# Mutational analysis of a minibinder against ferrous iron transport protein A

The target is ferrous iron transport protein A from Bacillota.

Target sequence: MEVLTLRDAKIGESYRVKRISGQGAVKRRIMDMGLTKNAGFTVVKVAPLGDPVQIHLRGYQLSLRKQDAEMVQIEPIDASEIEDN

Starting binder sequence: GASKKELQKEAKKLKKKLEKAIEKGEKDVDELKKEVMRLGRKLEKYAKKKKERRIVRFHMRLIKRYPNDPYYLYIALSFVLSAEPILGLQ

Predicted starting complex, target first:
């Protein structure tokens, strides 16, 4: 069974973070950027080669490298489920 | 301090530079780092609303924490993108 990641996310769709599969310093950096478990976000833009991936999270924007996006496991949610903080 | 229009121009120019640097895989980014810090300091003074100040401080913390990380350009771009609504850019 394949795991859905932020690399696979569709423009305009909303998701929440399930877990970060990376380890150590990479995982900490991704979490420091606000991509923690259950964080809700909407995908704003994906460049043609999948890099960068731009999302809207907690009222701010994040631009992620595709390799880091692959480490963010996600699940679909309705946009109304996103907590605005 | 810098005017809203001056900051808008600076942010737009920096956004394009960051996007191009990411596209080309640019490794020598010392000048871009200076530009990011300069914009950041101006935005810290410009942002008055509580939520805007939190967003600016959050990004500035990341930029200062990861100054030599290969991921730096993405962190900097994240900041500029988050500053656009504060500056009234869409």
């Amino acid at each position: 069974m394949e795991v859905l990641t932020l690399r696979d996310a569709k423009i305009g769709e909303s998701y929440r973070v399930k877990r970060i599969s990376g380890q150590g310093a990479v995982k900490r950096r991704i979490m420091d950027m606000g991509l923690t478990k259950n964080a809700g976000f909407t995908v704003v833009k994906v460049a043609p080669l999948g890099d960068p991936v731009q999302i809207h999270l907690r009222g701010y924007q994040l631009s992620l490298r595709k390799q880091d996006a692959e480490m963010v496991q996600i699940e679909p949610i309705d946009a109304s489920e996103i907590e605005d903080n | 301090g810098a005017s809203k229009k001056e900051l808008q121009k600076e942010a737009k120019k920096l956004k394009k530079k960051l996007e191009k640097a990411i596209e080309k895989g640019e490794k020598d980014v010392d000048e871009l780092k200076k530009e990011v810090m300069r914009l950041g300091r101006k935005l810290e003074k410009y942002a008055k609303k509580k939520k805007e100040r939190r967003i600016v401080r959050f990004h500035m913390r990341l930029i200062k924490r990861y100054p030599n990380d290969p991921y730096y350009l993405y962190i900097a771009l994240s900041f500029v993108l988050s500053a656009e609504p504060i500056l009234g850019l869409q």

All structures and binding outcomes described here are computed predictions, and none comes from an experiment.

1. With Y71S/S82T in place, predicted binding falls sharply. In the starting design, the binder's loop residue Y71 rests against target R29, R65 and D68, while S82 in helix 4 touches target Y60 and hydrogen-bonds to the backbone of target Q61. The variant cannot be placed reliably on the target, so the loss cannot be traced to either mutation. The starting sequence remains the working design.

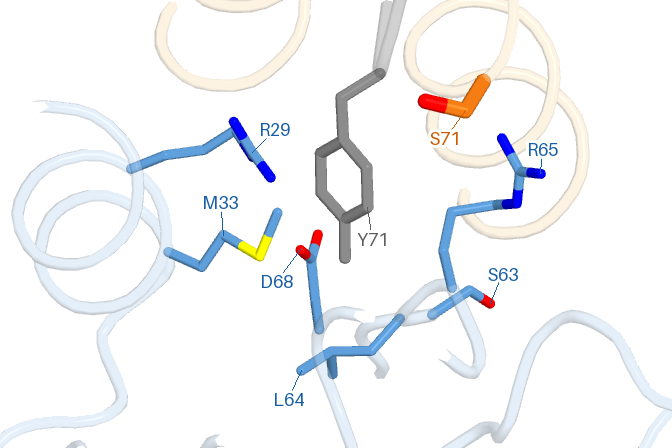
Y71S near target R29, R65 and D68, with the old side chain in gray, the new one in orange and target residues in blue. The close-ups each come from a single predicted structure, whose polar contacts are dashed; the text follows the consensus of the predictions, so the two can differ.

2. The H59F/P85Q variant is predicted to associate far more readily than the working design. In helix 3, H59 only grazes the target, whereas F59 packs against target Y60 and L62. In helix 4, P85 has no stable contact, whereas Q85 hydrogen-bonds to target H56, Q61 and the G59 backbone. Binder I55 also meets target Y60, although S82 loses that contact and Y71 leaves target R29. Better nonpolar burial and the new hydrogen bonds may both contribute, and both mutations are carried forward.

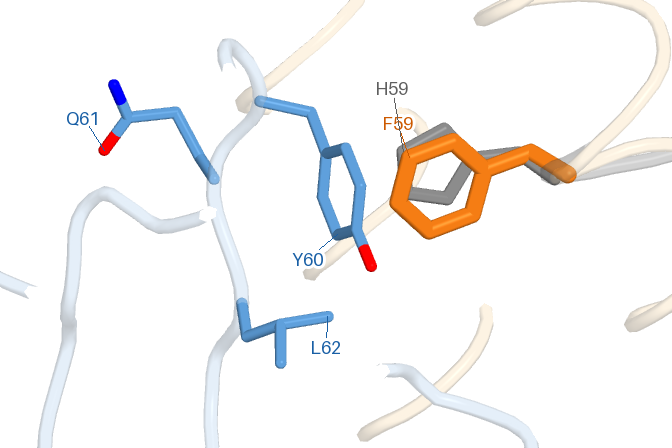
H59F beside target Y60, Q61 and L62.

3. For R54P/Y66H, the computed verdict is much weaker binding. Binder R54 makes only glancing contact, but Y66 lies against target R29 and hydrogen-bonds to target D32. The variant has no dependable bound model. Proline may disturb helix 3, and the shorter histidine may fail to reach the aspartate.

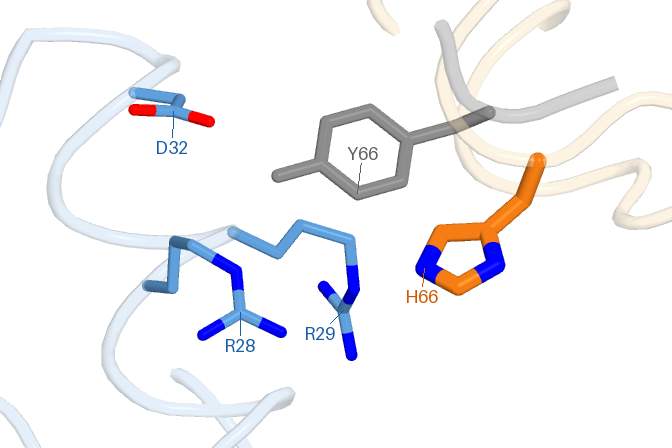
Y66H near target R28, R29 and D32, with the variant superimposed on the earlier design's pose.

4. When Y71L/S78N is introduced into the working design, modelled binding declines steeply. Before the change, Y71 packs against and hydrogen-bonds to target R65, while S78 sits against target L62 and bonds to the target S63 backbone. The new contacts are uncertain, but leucine lacks the tyrosine hydroxyl, and asparagine may crowd a site suited to serine.

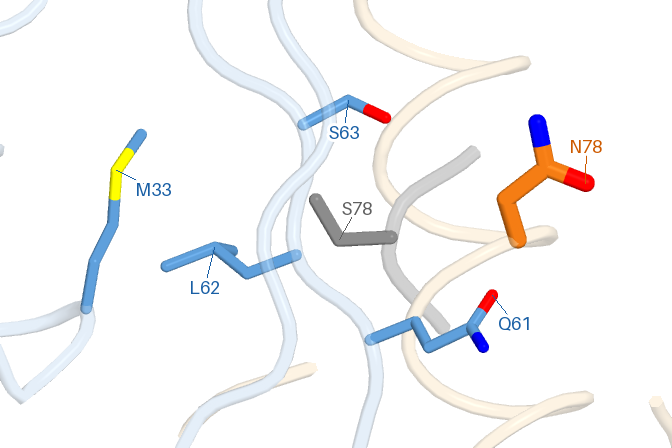
S78N among target M33, Q61, L62 and S63.

5. With R54M/Y66R/L81R in place, predicted binding drops markedly. M54 makes no lasting contact. R66 gives up the tyrosine's bond to target D32 and brings a positive charge close to target R28 and R29. R81 keeps the leucine's packing and adds hydrogen bonds to target Q54 and S63, but lies near target K45. Charge repulsion plausibly outweighs the added bonds.

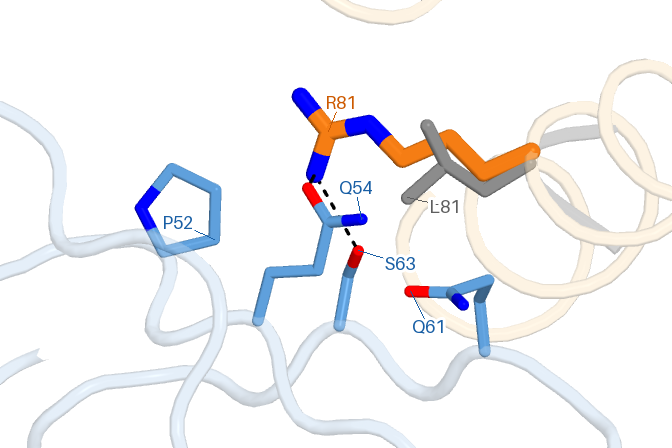
L81R with target P52, Q54, Q61 and S63.

6. The Y71M/I75M variant is expected to bind far less readily than the working design. M71 still touches target R65 but loses the tyrosine's hydrogen bond to it. M75 reaches target S63 and L64, whereas I75 only brushes target R29. Elsewhere, binder F58 gains contact with target D32, and Y74 stops packing against target D51. These mixed changes do not clearly explain so large a loss.

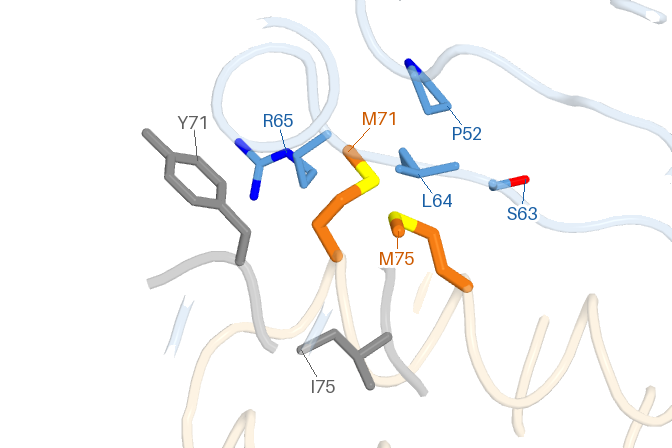
Y71M/I75M near target P52, S63, L64 and R65, with the old binder superimposed on the new pose.

7. The prediction for F58L/L62F/Y66W is greatly worsened binding. The original residues cover adjoining patches: binder F58 contacts target M33 and Y60, binder L62 contacts target D32 and M33, and Y66 contacts target R29 and D32. No reliable complex emerges, possibly because resizing all three side chains spoils the fit against the target helix.

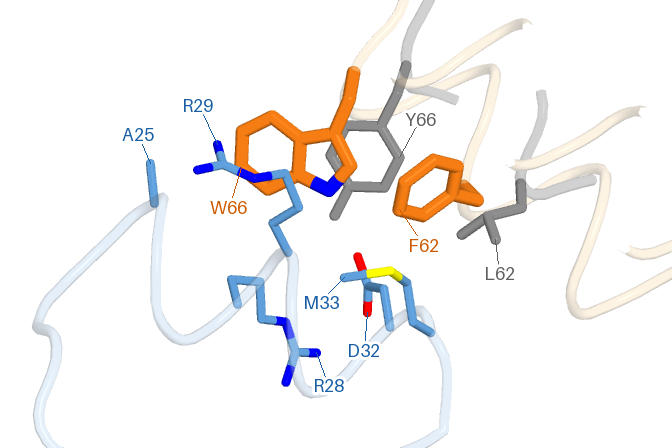
L62F/Y66W facing target R28, R29, D32 and M33.

8. When Y74N/S78I/Q85Y is introduced, computed binding declines severely. In the working design, Y74 hydrogen-bonds to target D51 and lies across target D51, P52, L64 and R65, a surface that asparagine is probably too small to cover. The other mutations remove the serine hydroxyl and glutamine amide that bond to the target backbone. The variant's placement is unresolved, so these explanations are tentative.

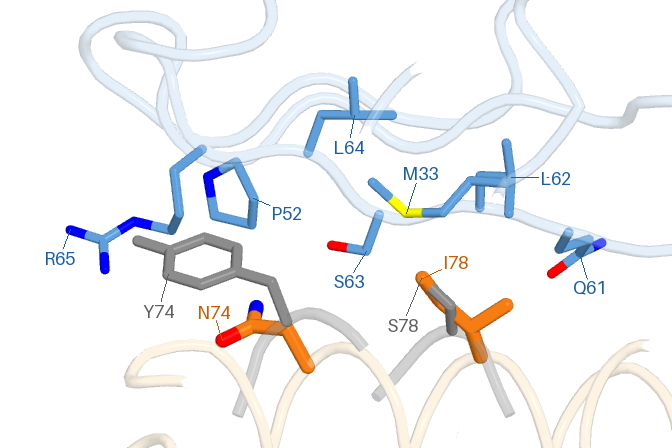
Y74N/S78I alongside target P52, L62, S63, L64 and R65.

9. With I55V/Y74R in place, predicted binding falls substantially. V55 preserves the isoleucine's contact with target Y60. R74 forms a salt bridge with target D51 and still touches target R65, but loses the ring's packing against target D51, P52 and L64. This suggests that a charge pair is a poor substitute for broad aromatic contact here, although the smaller valine may also contribute.

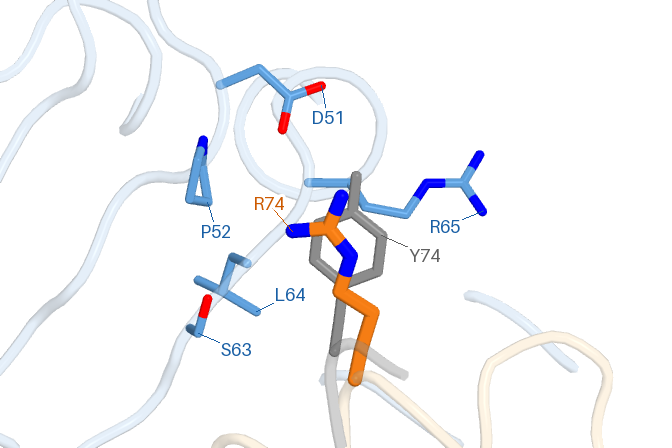
Y74R with target D51, P52, L64 and R65.

10. The S78D/L81Y variant is modelled as associating much less readily than the working design. D78 retains the bond to the target S63 backbone and adds one to its side chain, but Y81 loses the leucine's contacts with target Q54 and Q61. Binder D69 also loses its salt bridge to target R29, and Y74 disengages from target D51. Burying a carboxylate may be costly, and the larger side chains may shift the interface.

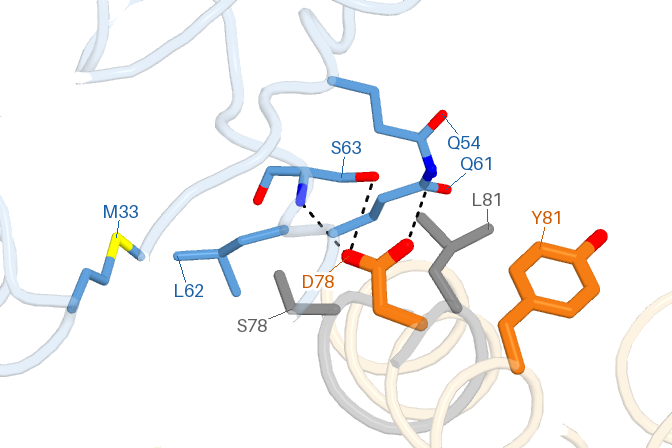
S78D/L81Y near target Q54, Q61, L62 and S63.

11. For K42L/Q85P, the computed verdict is far poorer binding. K42, in helix 2, has no persistent target contact, while Q85 bonds to target H56, Q61 and G59. Proline cannot reproduce those side-chain bonds. Without a trustworthy bound structure, however, an effect of K42L cannot be excluded.

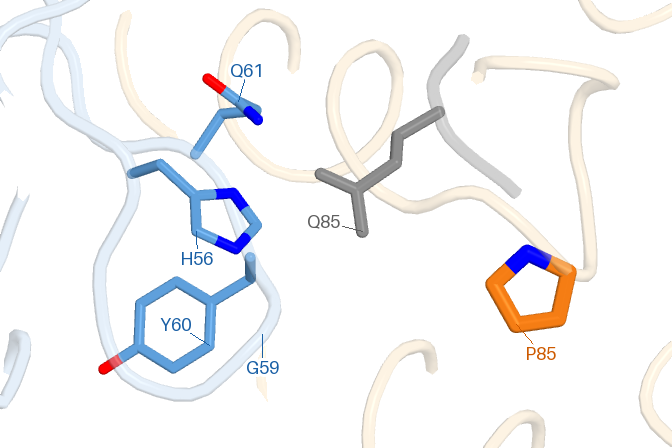
Q85P near target H56, G59, Y60 and Q61, with the variant overlaid on the earlier design's pose.

12. When F59Y/L81Q/Q85S enters the working design, predicted binding declines sharply. Y59 keeps contact with target Y60 but trades packing against target L62 for a bond to the target Q61 backbone. Q81 retains the leucine's contacts and adds bonds to target Q54 and S63. S85 scarcely reaches target Q61 and loses the glutamine's hydrogen bonds. The new polar contacts apparently fail to offset the losses.

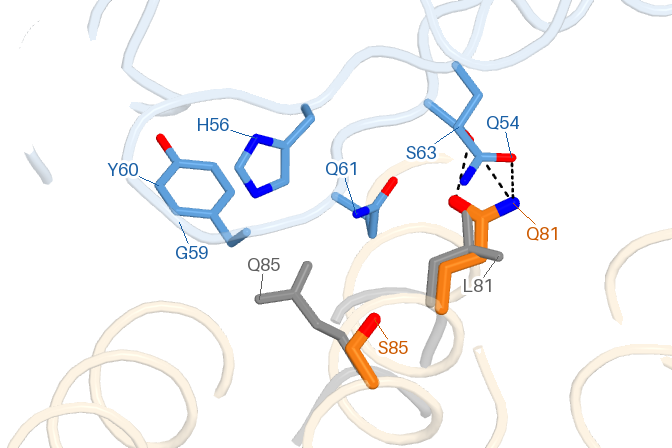
L81Q/Q85S beside target Q54, H56, G59, Q61 and S63.

13. With F58V/Y74F/S82R in place, modelled binding drops steeply. Valine offers less surface than F58 to target M33 and Y60, F74 lacks the hydroxyl that bonds to target D51, and arginine is much bulkier than S82, which bonds to the target Q61 backbone. Any of these could matter, as the variant yields no credible binding geometry.

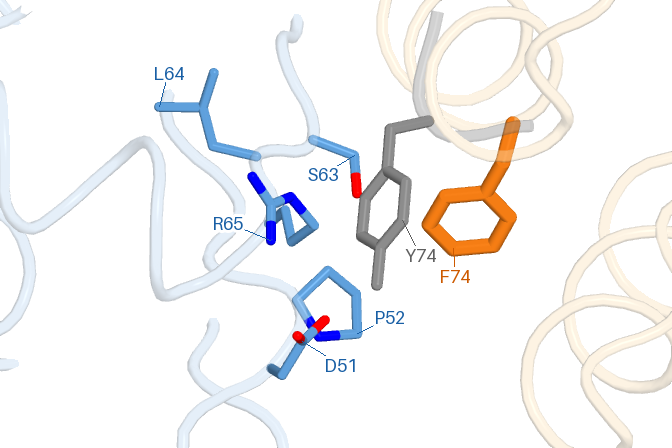
Y74F near target D51, P52 and R65, with the variant overlaid on the earlier design's pose.

14. The Y71S/L73A/S82T variant is predicted to associate more readily than the working design. S71 still touches target R65 but now hydrogen-bonds to target R29, against which binder D69 also packs. T82 keeps the bond to the target Q61 backbone and adds contact with target Y60, plausibly through its extra methyl group. Neither L73 nor A73 makes a stable target contact. Because Y71S/S82T fares badly in trial 1, its effect appears to depend on H59F/P85Q, L73A or both. All three mutations join the working design.

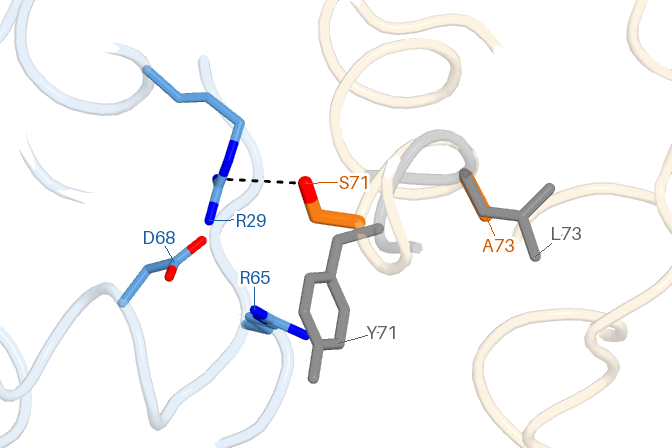
Y71S/L73A with target R29, R65 and D68.

15. The prediction for F58L/Y66W/Y74F is much weaker binding. L58 keeps contact with target Y60 but loses target M33. W66 lies against target R29 and M33 without the bond to target D32, and F74 preserves the tyrosine's packing without the bond to target D51. Target R29 also loses its hydrogen bond with binder S71 and its packing with D69. The tyrosine hydroxyls may therefore matter, though neither is tested alone.

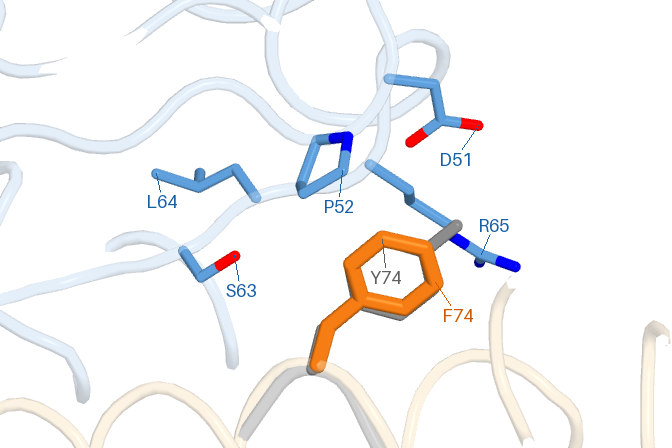
Y74F among target D51, P52, S63, L64 and R65.

16. When A47P/E52A/R65K is introduced, predicted binding holds about steady. Binder positions 47 and 52 have no lasting target contact before or after. Binder K65 keeps the arginine's salt bridge to target D32, suggesting that either positive side chain serves. The mutations are not carried forward.

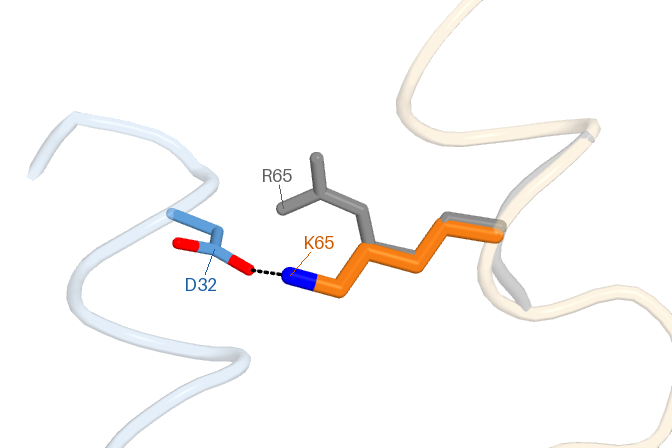
Binder R65K beside target D32.

The best design overall comes from trial 14. It carries H59F/Y71S/L73A/S82T/P85Q, has a confidently modelled interface and is predicted to bind far better than the starting design.

Final binder sequence: GASKKELQKEAKKLKKKLEKAIEKGEKDVDELKKEVMRLGRKLEKYAKKKKERRIVRFFMRLIKRYPNDPSYAYIALSFVLTAEQILGLQ

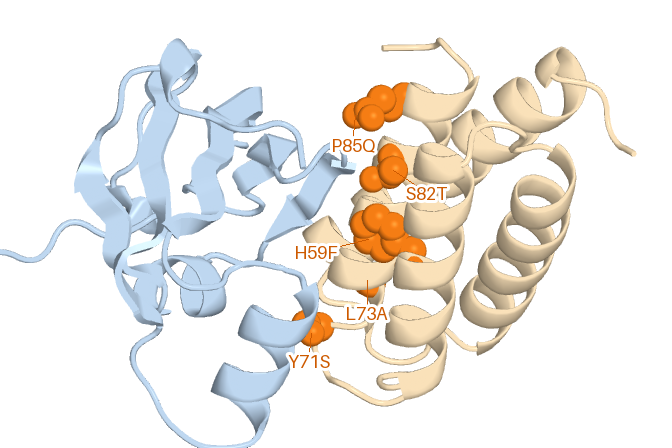
The final complex, with the target in pale blue, the binder in pale orange and side chains that differ from the start as orange spheres.

The predictions favor a binder that combines nonpolar packing with well-placed hydrogen bonds, although every trial changes several residues, so individual preferences are inferred. Binder F58, F59 and L62 supply aromatic and aliphatic cover for target M33, Y60 and L62. Binder Y66, a positive residue at 65 and the acidic D69 complement target D32 and R29, with S71 assisting in the final sequence context.

Along helix 4, the models favor tyrosine at 74 for its ring and its bond to target D51, small hydroxyl side chains at 78 and 82 for the backbone of target S63 and Q61, leucine at 81 against target Q54 and Q61, and glutamine at 85 to reach target G59 and Q61. They argue against positive charge at binder positions 66 and 81, bulky residues at 78 and 82, smaller ones at 58 and 85, and new polar contacts gained at the expense of existing packing.